# Designing around Cys58: a minibinder against a fungal peroxiredoxin

Cys58 is the residue to know on this target, a thioredoxin-dependent peroxiredoxin from fungi. It is the cysteine that attacks peroxides, and it sits beside a loop running from Pro51 to Thr57. Close by are a helix carrying Phe90, Val91, Ala94, Arg97 and His98, and strand residues Met130 and Arg133.

The target sequence: MTISVGDTLPQCTLTYVPYDPNVSSTACPAPVPYNLGKELKGKKAVIFAIPGAFTPTCSEQHAPAFLEKFDELKKAGVDVIICTAANDGFVMGAFGRHLGVKDKIIMASEGGSDFFQQLGLTLDLSSRGMGIRSKRFALVVDDLKVTYVGVDEQGLDRSGPDAVLKSL

The binder is a small helical protein of 77 residues. Helix 4 supplies most of its contacts, with help from Phe18 on helix 1 and from Tyr23 and Ile27 on helix 2.

The starting binder: MSREERLEEIFELMKEAFYRGEYGLAIAYAIELFERDPDFFARLIAEGKNSALSSRRASAYGFANSMLLDGYLRRSQ

Modelled complex:
Amino acid sequence: MTISVGDTLPQCTLTYVPYDPNVSSTACPAPVPYNLGKELKGKKAVIFAIPGAFTPTCSEQHAPAFLEKFDELKKAGVDVIICTAANDGFVMGAFGRHLGVKDKIIMASEGGSDFFQQLGLTLDLSSRGMGIRSKRFALVVDDLKVTYVGVDEQGLDRSGPDAVLKSL
Amino acid sequence: MSREERLEEIFELMKEAFYRGEYGLAIAYAIELFERDPDFFARLIAEGKNSALSSRRASAYGFANSMLLDGYLRRSQ
């Protein structure tokens, strides 16, 4: 069953590397928990997902597109922007540093794909040795209630920042 | 130097670049490995994951695995 507008966001604890401007890019700091129910309570959030970090053919446009629209999203009332993938938290941290997201986008790992399974938005790449990944999607969540769902089977359209902004 | 020895050397260079935060260079090495021999690249990733001694060391193999994914996705387009 795929997540729909009006549903409550499934409970999950992701992991991410907090942005610290005083930490060297070579330090490789450890990820910490990010409990979605706790962190997003009372907030308007955008959660977008990519099939994999460091996949220039498929994923590199998504986060930069959201960075480009960061000010517009904040002006529209978005409190938090999260990029998530099935990659481990160290890889997601490195990917965020590669893209220069700083504190604008939380680069969060969900390595078990349980979150994506609860959403009904998995991409099974097990035949390639890559495991269960997410589809490319975006959610808007207001106080843990889903208000937008955009899924892209190809390209960056319904999961992109323009579609998200139109939903706001 | 044998073909495999050269690929192993490129793999070490890729990991070193990744650890230094030189992600553009790490990506370039990973693309070269995939284009030269994706099956050998996959074996190096798998072997390294089994022997990795820390979460920090393991992250380079997670990066490499993403680049393997990218290569296969590129071929299927």
């Amino acid at each position: 069953m795929t997540i729909s507008v009006g549903d409550t966001l499934p409970q999950c604890t992701l992991t991410y590397v907090p942005y610290d401007p005083n930490v060297s890019s070579t330090a490789c700091p450890a990820p910490v928990p990010y409990n979605l129910g706790k962190e997003l309570k009372g907030k308007k959030a955008v959660i977008f997902a990519i099939p994999g970090a460091f996949t220039p053919t498929c994923s590199e446009q998504h986060a930069p597109a959201f960075l480009e629209k960061f000010d517009e999203l904040k002006k529209a009332g978005v409190d938090v922007i999260i990029c998530t993938a099935a990659n481990d938290g160290f890889v997601m941290g490195a990917f965020g540093r590669h893209l220069g997201v700083k504190d604008k986008i939380i680069m969060a790992s969900e390595g078990g794909s349980d979150f994506f399974q609860q959403l009904g938005l998995t991409l099974d790449l097990s035949s390639r040795g890559m495991g269960i990944r997410s589809k490319r999607f975006a959610l808007v969540v207001d106080d843990l209630k889903v208000t937008y769902v955009g899924v892209d089977e190809q390209g960056l359209d319904r999961s992109g920042p323009d579609a998200v902004l139109k939903s706001l | 130097m044998s073909r495999e020895e050269r690929l192993e050397e490129i793999f070490e260079l890729m990991k070193e670049a990744f650890y230094r935060g030189e992600y553009g260079l790490a990506i370039a090495y990973a693309i070269e490995l995939f284009e030269r021999d994706p099956d050998f690249f996959a074996r190096l990733i798998a072997e390294g994951k089994n022997s990795a001694l820390s979460s920090r060391r393991a992250s380079a193999y997670g990066f490499a695995n993403s680049m393997l994914l990218d290569g296969y996705l590129r071929r299927s387009q």

Structures and outcomes alike are computed, not measured: each effect comes from comparing how a structure prediction model rates the interface with and without the swap. Each mutant is built on the running best. A swap that improves the prediction is carried forward, and any other is dropped.

## S55P

Is binding lower or higher after S55P, on helix 4 of the binder?

Result: Higher, by prediction, so Pro55 joins the running best. Ser55 packs against the target's Phe90, and Pro55 does the same. With the contact unchanged, the gain may come from proline's rigidity, though that is only an inference.

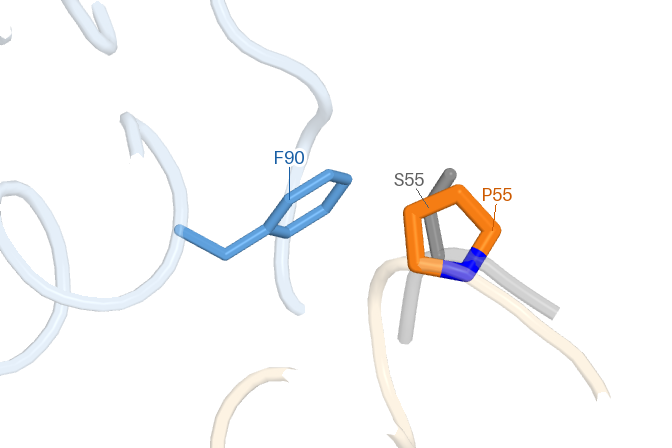
Close-up of S55P with the target's Phe90; the old side chain is gray, the new one orange and the target blue. Each close-up shows one of several predicted models, with close polar atoms joined by dashes; a bond that most other predictions lack is treated as absent in the text.

## L68M

Real talk, is L68M on helix 4 bad news for binding?

Result: No, good news: predicted binding rises, and Met68 is kept. The contacts don't explain it. Leu68 packs against the target's Met130, while Met68 only grazes it. Both side chains are apolar and similar in size, so the swap is a mild one.

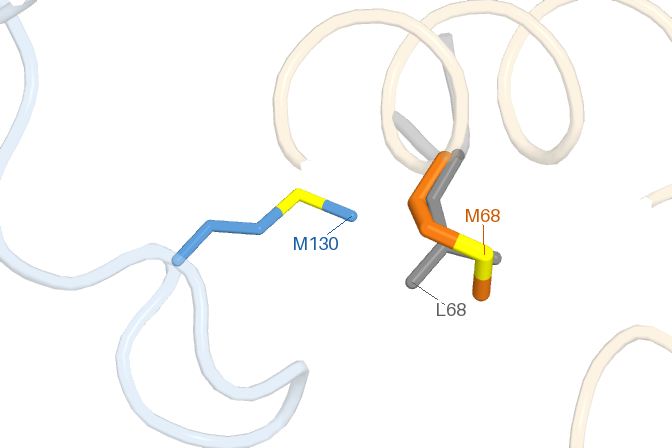
Close-up of L68M with the target's Met130.

## E16Q

Does E16Q, on helix 1, affect how the binder binds the target?

Result: It doesn't appear to; the prediction is about level, and the running best stays as it was. Neither Glu16 nor Gln16 holds a steady contact with the target. Binder Arg56 gains an H-bond to the backbone of the target's Thr26, with no visible benefit. Losing a charge this far from the interface plausibly matters little.

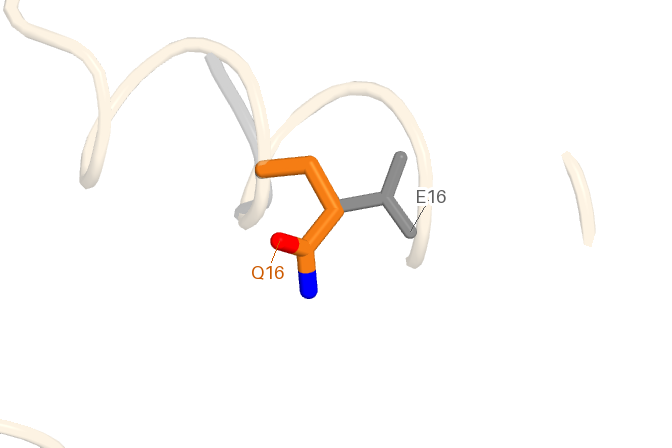
Close-up of E16Q; no target residue is close enough to be drawn.

## S66A

Is binding lower or higher after S66A, in the middle of helix 4?

Result: Much lower, by prediction, and the swap is dropped. The Ser66 side chain H-bonds to the backbone of the target's Ala53 and to Asn87, and it packs on Phe54. Ala66 keeps only light touches there. Binder Phe18 also loses its packing on Phe54, and binder Asp70 its packing on Thr57. The likely reason is the missing hydroxyl, since alanine has no polar group to replace it.

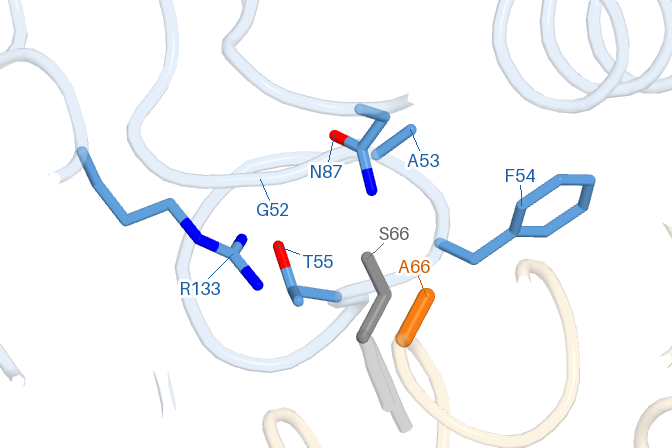
Close-up of S66A with the target's Gly52, Ala53, Phe54, Thr55, Asn87 and Arg133.

## R56I

Real talk, is R56I on helix 4 bad news for binding?

Result: Yes, predicted binding suffers badly, and Arg56 stays. Arg56 packs on the target's Cys28 and Phe90. The model can't place Ile56 with confidence, so its contacts are unknown. One inference is that this spot wants a side chain with a polar end, which isoleucine lacks.

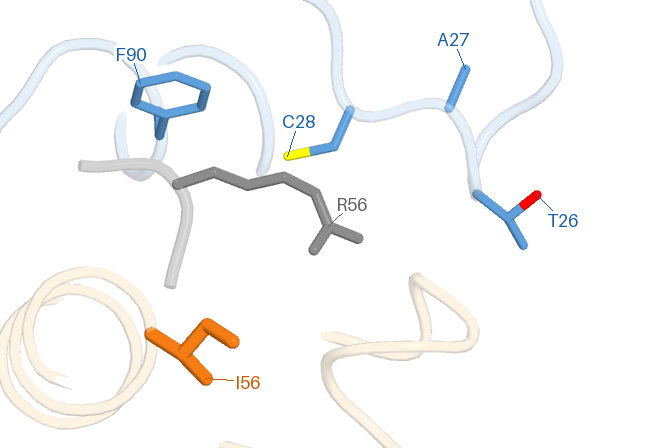
Close-up of R56I, laid onto the earlier design's pose, with the target's Thr26, Ala27, Cys28 and Phe90.

## R20H, Y23F and L69V

Does combining R20H, Y23F and L69V affect how the binder binds the target?

Result: It seems to: binding weakens greatly in the prediction, and all three are dropped. Phe23 still packs on the target's Phe54, Ala94 and His98 but loses Tyr23's H-bond to Arg97, as expected without a hydroxyl. Val69 keeps Leu125 and Met130 but loses Thr55. Residue 20 has little contact either way. Binder Ile27 also lets go of His98, while binder Asn65 gains an H-bond to Arg133. The mutant can't say which swap does the damage.

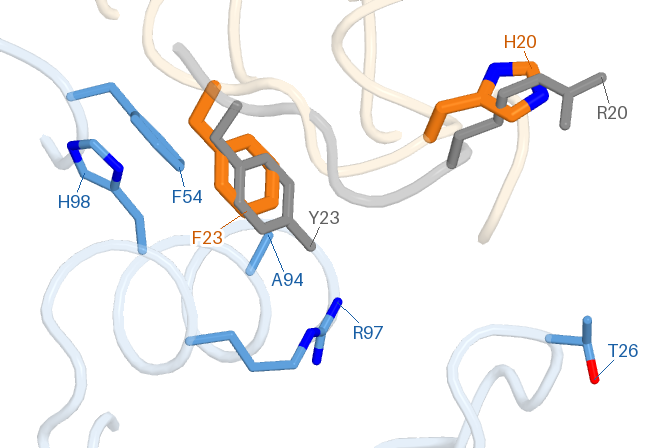
Close-up of Y23F and R20H with the target's Thr26, Phe54, Ala94, Arg97 and His98.

## Y23D, G62S and Y72F

Is binding lower or higher after Y23D, G62S and Y72F together?

Result: Much lower, by prediction, and the running best is unchanged. Tyr23 packs on the target's Phe54, Ala94 and His98 and H-bonds to Arg97; Tyr72 packs on Arg128 and Met130; Gly62 makes only light contact with the target helix. None of the new side chains is placed confidently. Asp23 has no aromatic ring to pack with, a plausible cause, but the three swaps can't be separated.

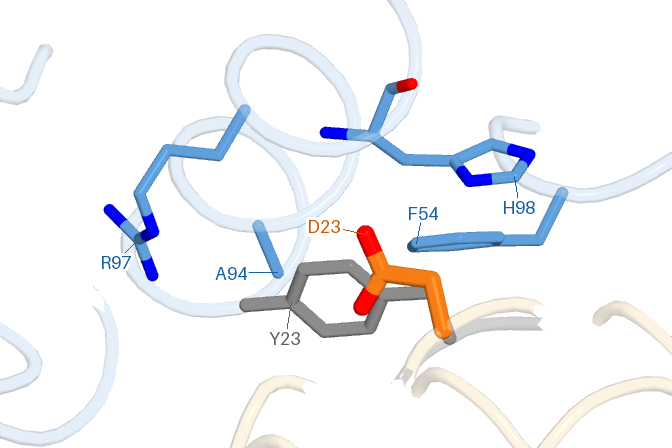
Close-up of Y23D, laid onto the earlier design's pose, with the target's Phe54, Ala94, Arg97 and His98.

## N65T

Real talk, is N65T on helix 4 bad news for binding?

Result: Yes, predicted binding drops, and Asn65 stays for now. Asn65 lightly touches the target's Gly129, Met130 and Arg133, whereas Thr65 packs on Met130. That looks like a firmer contact, so the contacts don't account for the loss.

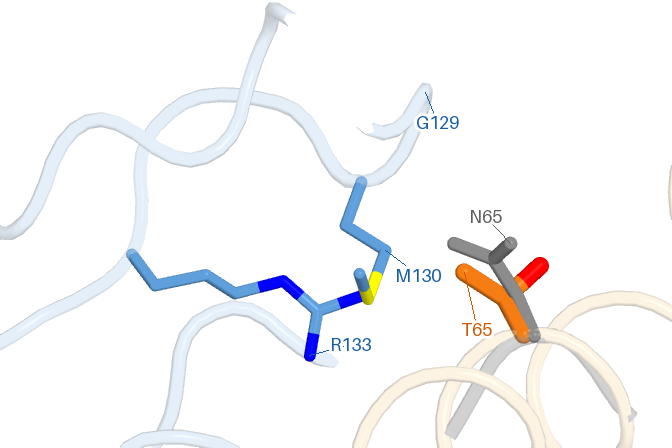
Close-up of N65T with the target's Gly129, Met130 and Arg133.

## Y23W, L69F and R74L

Does the trio Y23W, L69F and R74L affect how the binder binds the target?

Result: It seems to: predicted binding weakens greatly, and the trio is dropped. Leu69 packs on the target's Thr55, Leu125 and Met130, Tyr23 holds its place by Phe54 and Arg97, and Arg74 just reaches Thr57. The model settles on no clear placement for any replacement. Trp23 and Phe69 are both bulkier than what they replace, so crowding is a fair guess, but not one this mutant can pin to a position.

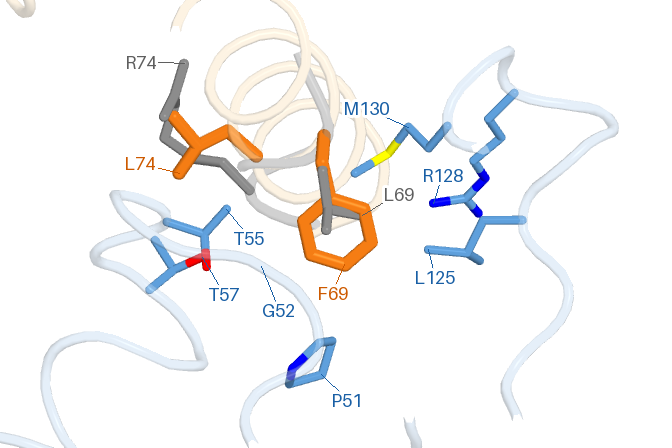
Close-up of L69F and R74L with the target's Pro51, Gly52, Thr55, Thr57, Leu125, Arg128 and Met130.

## R74Y

Is binding lower or higher after R74Y, near the end of helix 4?

Result: Lower, by prediction, so Arg74 stays. Tyr74 looks busier than Arg74, packing on the target's Thr57 and H-bonding to Arg136. Elsewhere, though, binder Leu73 loses its packing on Cys58 and binder Tyr23 its H-bond to Arg97. Perhaps the bulky new ring disturbs its neighbor Leu73, at a cost greater than its own contacts repay.

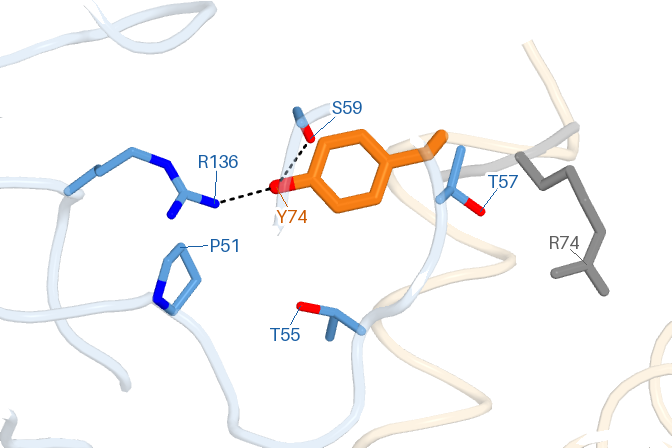
Close-up of R74Y with the target's Pro51, Thr55, Thr57, Ser59 and Arg136.

## Y23W, I27R and Y72F

Real talk, is the combination of Y23W, I27R and Y72F bad news for binding?

Result: Yes, predicted binding falls a long way, and nothing is kept. Ile27 packs on the target's Phe54 and His98, next to Tyr23's contacts, and Tyr72 covers Arg128 and Met130. All three new side chains lack a confident placement. Arg27 would put a charge where an apolar side chain packs, one possible cause among three.

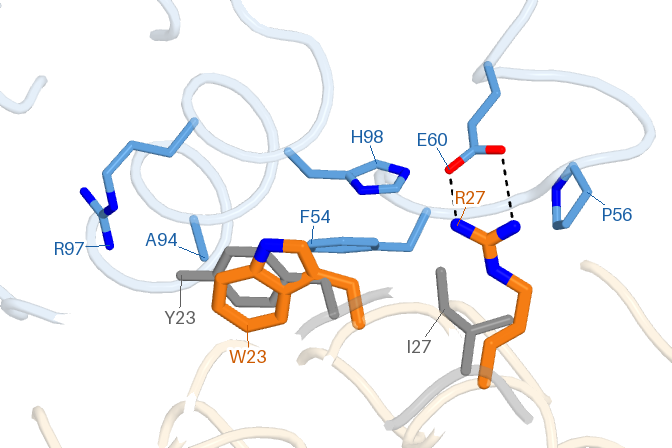
Close-up of Y23W and I27R with the target's Phe54, Pro56, Glu60, Ala94, Arg97 and His98.

## R56Q

Does R56Q affect how the binder binds the target?

Result: It doesn't appear to; the prediction is about even, and Arg56 remains. Gln56 packs on the target's Cys28 and Phe90 just as Arg56 does. The positive charge therefore seems dispensable. Binder Tyr23 loses its H-bond to Arg97 here too, with no clear penalty.

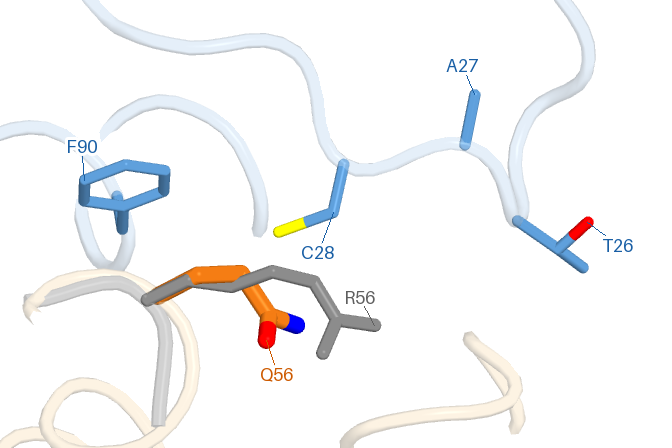
Close-up of R56Q with the target's Thr26, Ala27, Cys28 and Phe90.

## G62V, S66T and Y72R

Is binding lower or higher after G62V, S66T and Y72R?

Result: Much lower, by prediction, and the running best stands. The swaps touch Ser66's H-bonds to the target's Ala53 and Asn87, Tyr72's packing on Arg128 and Met130, and Gly62's light contact with Asn87, Asp88 and Val91. No new side chain is placed with confidence. Arg72 would bring a positive charge close to the target's Arg128, a likely strain, but blame can't be divided.

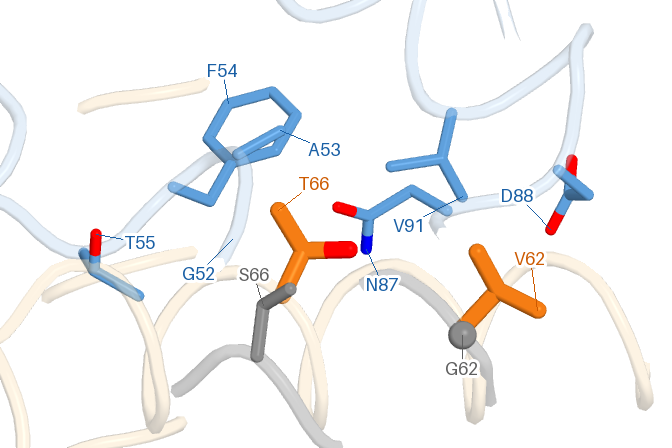
Close-up of S66T and G62V, laid onto the earlier design's pose, with the target's Gly52, Ala53, Phe54, Thr55, Asn87, Asp88 and Val91.

## S66I

Real talk, is S66I bad news for binding?

Result: Yes, predicted binding suffers heavily, and Ser66 stays. Its H-bonds to the target's Ala53 backbone and Asn87 are beyond isoleucine, which has no polar group and is larger as well. The model offers no reliable position for Ile66. As with S66A, the lost hydroxyl is the likeliest reason.

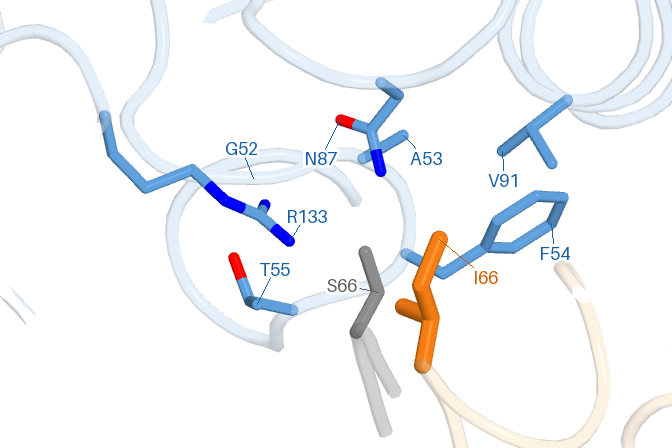
Close-up of S66I with the target's Gly52, Ala53, Phe54, Thr55, Asn87, Val91 and Arg133.

## R6E, G62N and N65T

Does combining R6E, G62N and N65T affect how the binder binds the target?

Result: It seems to: predicted binding improves, and all three swaps enter the running best. Asn62 H-bonds to the target's Asn87 and to the backbone of Asp88, and packs on both and on Val91, where Gly62 had only light touches. Thr65 H-bonds to Arg133, and binder Phe18 gains Val91. Some packing is lost: Ile27 on His98, Ser66 on Phe54 and Leu69 on Leu125. Residue 6 has no steady contact before or after. Asn62's new polar contacts are a plausible source of the gain, but G62N is never tried alone, and N65T by itself was unfavorable.

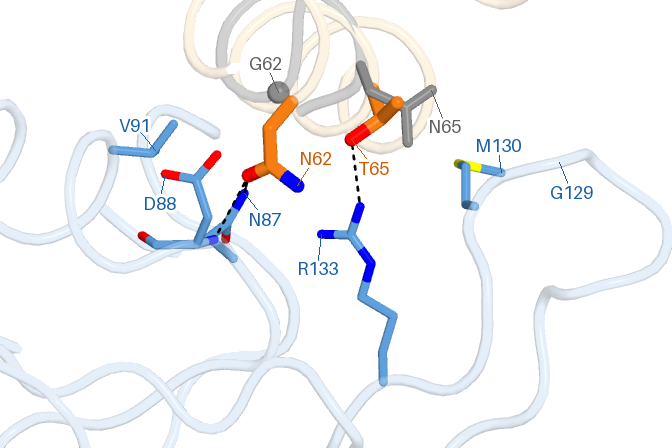
Close-up of G62N and N65T with the target's Asn87, Asp88, Val91, Gly129, Met130 and Arg133.

## R20E, Y23L and S59F

Is binding lower or higher after R20E, Y23L and S59F?

Result: Much lower, by prediction, and all three are dropped. In the running best, Tyr23 packs on the target's Phe54, Ala94 and His98, Ser59 packs on Phe90, and Arg20 grazes Thr26. The replacements have no dependable placement. Leu23 gives up the aromatic ring and Phe59 is far larger than serine; either could hurt.

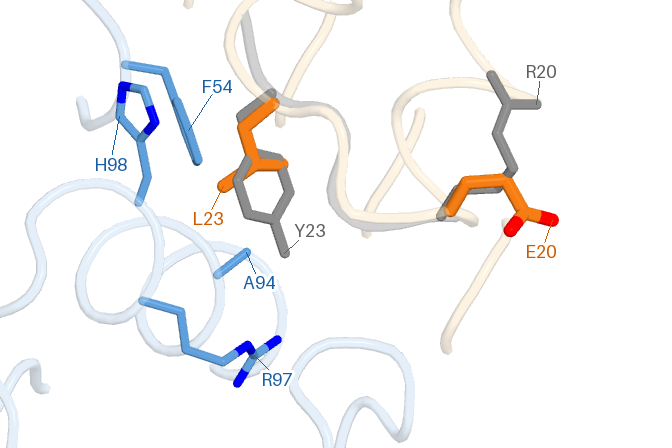
Close-up of Y23L and R20E, laid onto the earlier design's pose, with the target's Phe54, Ala94, Arg97 and His98.

## K49P, M67E and L73Q

Real talk, is the set K49P, M67E and L73Q bad news for binding?

Result: Yes, predicted binding drops sharply, and the running best holds. Met67 packs on the target's Phe54, Leu73 on Thr57 and Cys58, and Lys49 barely reaches Gly129. The model is unsure where the new side chains go. Glu67 would set a charge against an aromatic ring, a reasonable suspect, though not an isolated one.

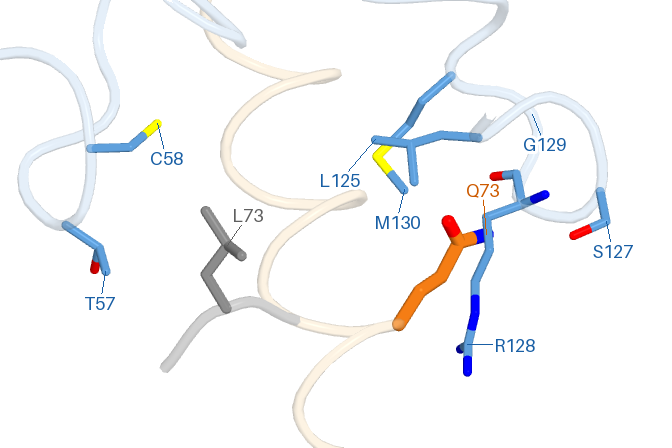
Close-up of L73Q, laid onto the earlier design's pose, with the target's Thr57, Cys58, Leu125, Ser127, Arg128, Gly129 and Met130.

## R56E

Does R56E affect how the binder binds the target?

Result: It doesn't appear to; the prediction is about the same, and Arg56 stays. Glu56 packs on the target's Cys28 and Phe90, as Arg56 does. Even reversing the charge changes little, so what arginine, glutamine and glutamate share, a polar end on a flexible chain, may be what counts.

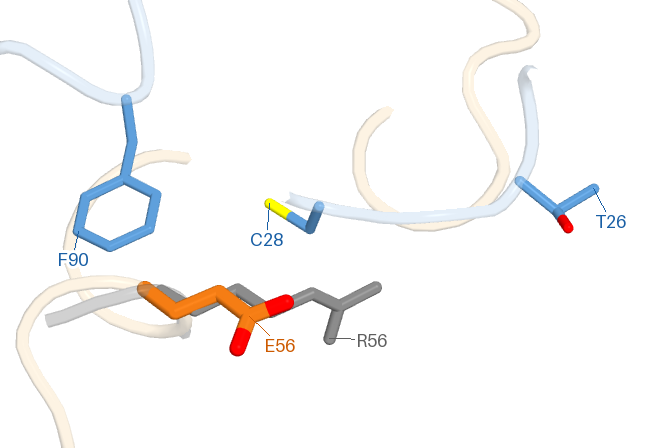
Close-up of R56E with the target's Thr26, Cys28 and Phe90.

## The best design

The overall best carries S55P, L68M, R6E, G62N and N65T, and its predicted binding is far better than the starting design's.

The final binder: MSREEELEEIFELMKEAFYRGEYGLAIAYAIELFERDPDFFARLIAEGKNSALSPRRASAYNFATSMMLDGYLRRSQ

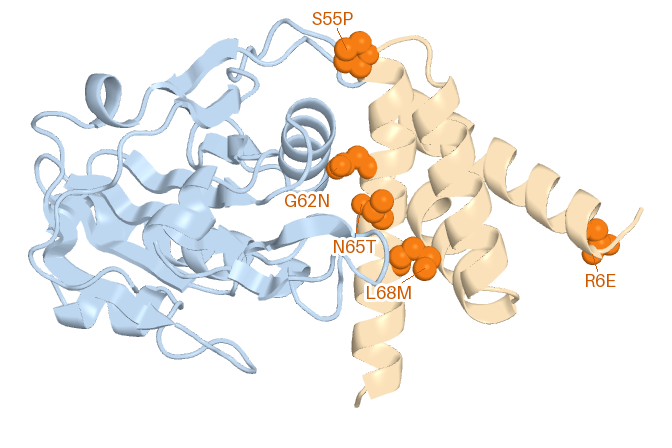
The whole final complex, with the target pale blue, the binder pale orange and the side chains that differ from the start as orange spheres.

## What this target wants from a binder

The predictions favor a helix laid along the loop before Cys58, with a small hydroxyl side chain at its center. Ser66 is the clearest case: alanine and isoleucine each fail badly alone. Threonine fails only in company, so it remains untested.

Position 56, beside Cys28 and Phe90, favors a flexible side chain with a polar end, whatever its charge; avoid isoleucine. Position 55 favors proline. At 62, asparagine looks promising beside Asn87 and Asp88, while serine and valine appear only in failed combinations. Threonine at 65 is predicted to hurt alone, yet it belongs to the best design, so its value seems to depend on its partners.

Around Phe54, Thr55 and Cys58, the best design keeps Phe18, Tyr23, Ile27, Met67, Leu69 and Leu73, mostly apolar or aromatic. Every mutant that changes Tyr23 does badly, but always alongside other swaps. Its H-bond to Arg97 looks optional, since the best design lacks it. Tyr72 is likewise best left alone, with the same doubt. At 74, avoid tyrosine, whose extra contacts don't pay off. More contact is not always better here: what the predictions reward is polar groups that find partners and apolar packing left undisturbed.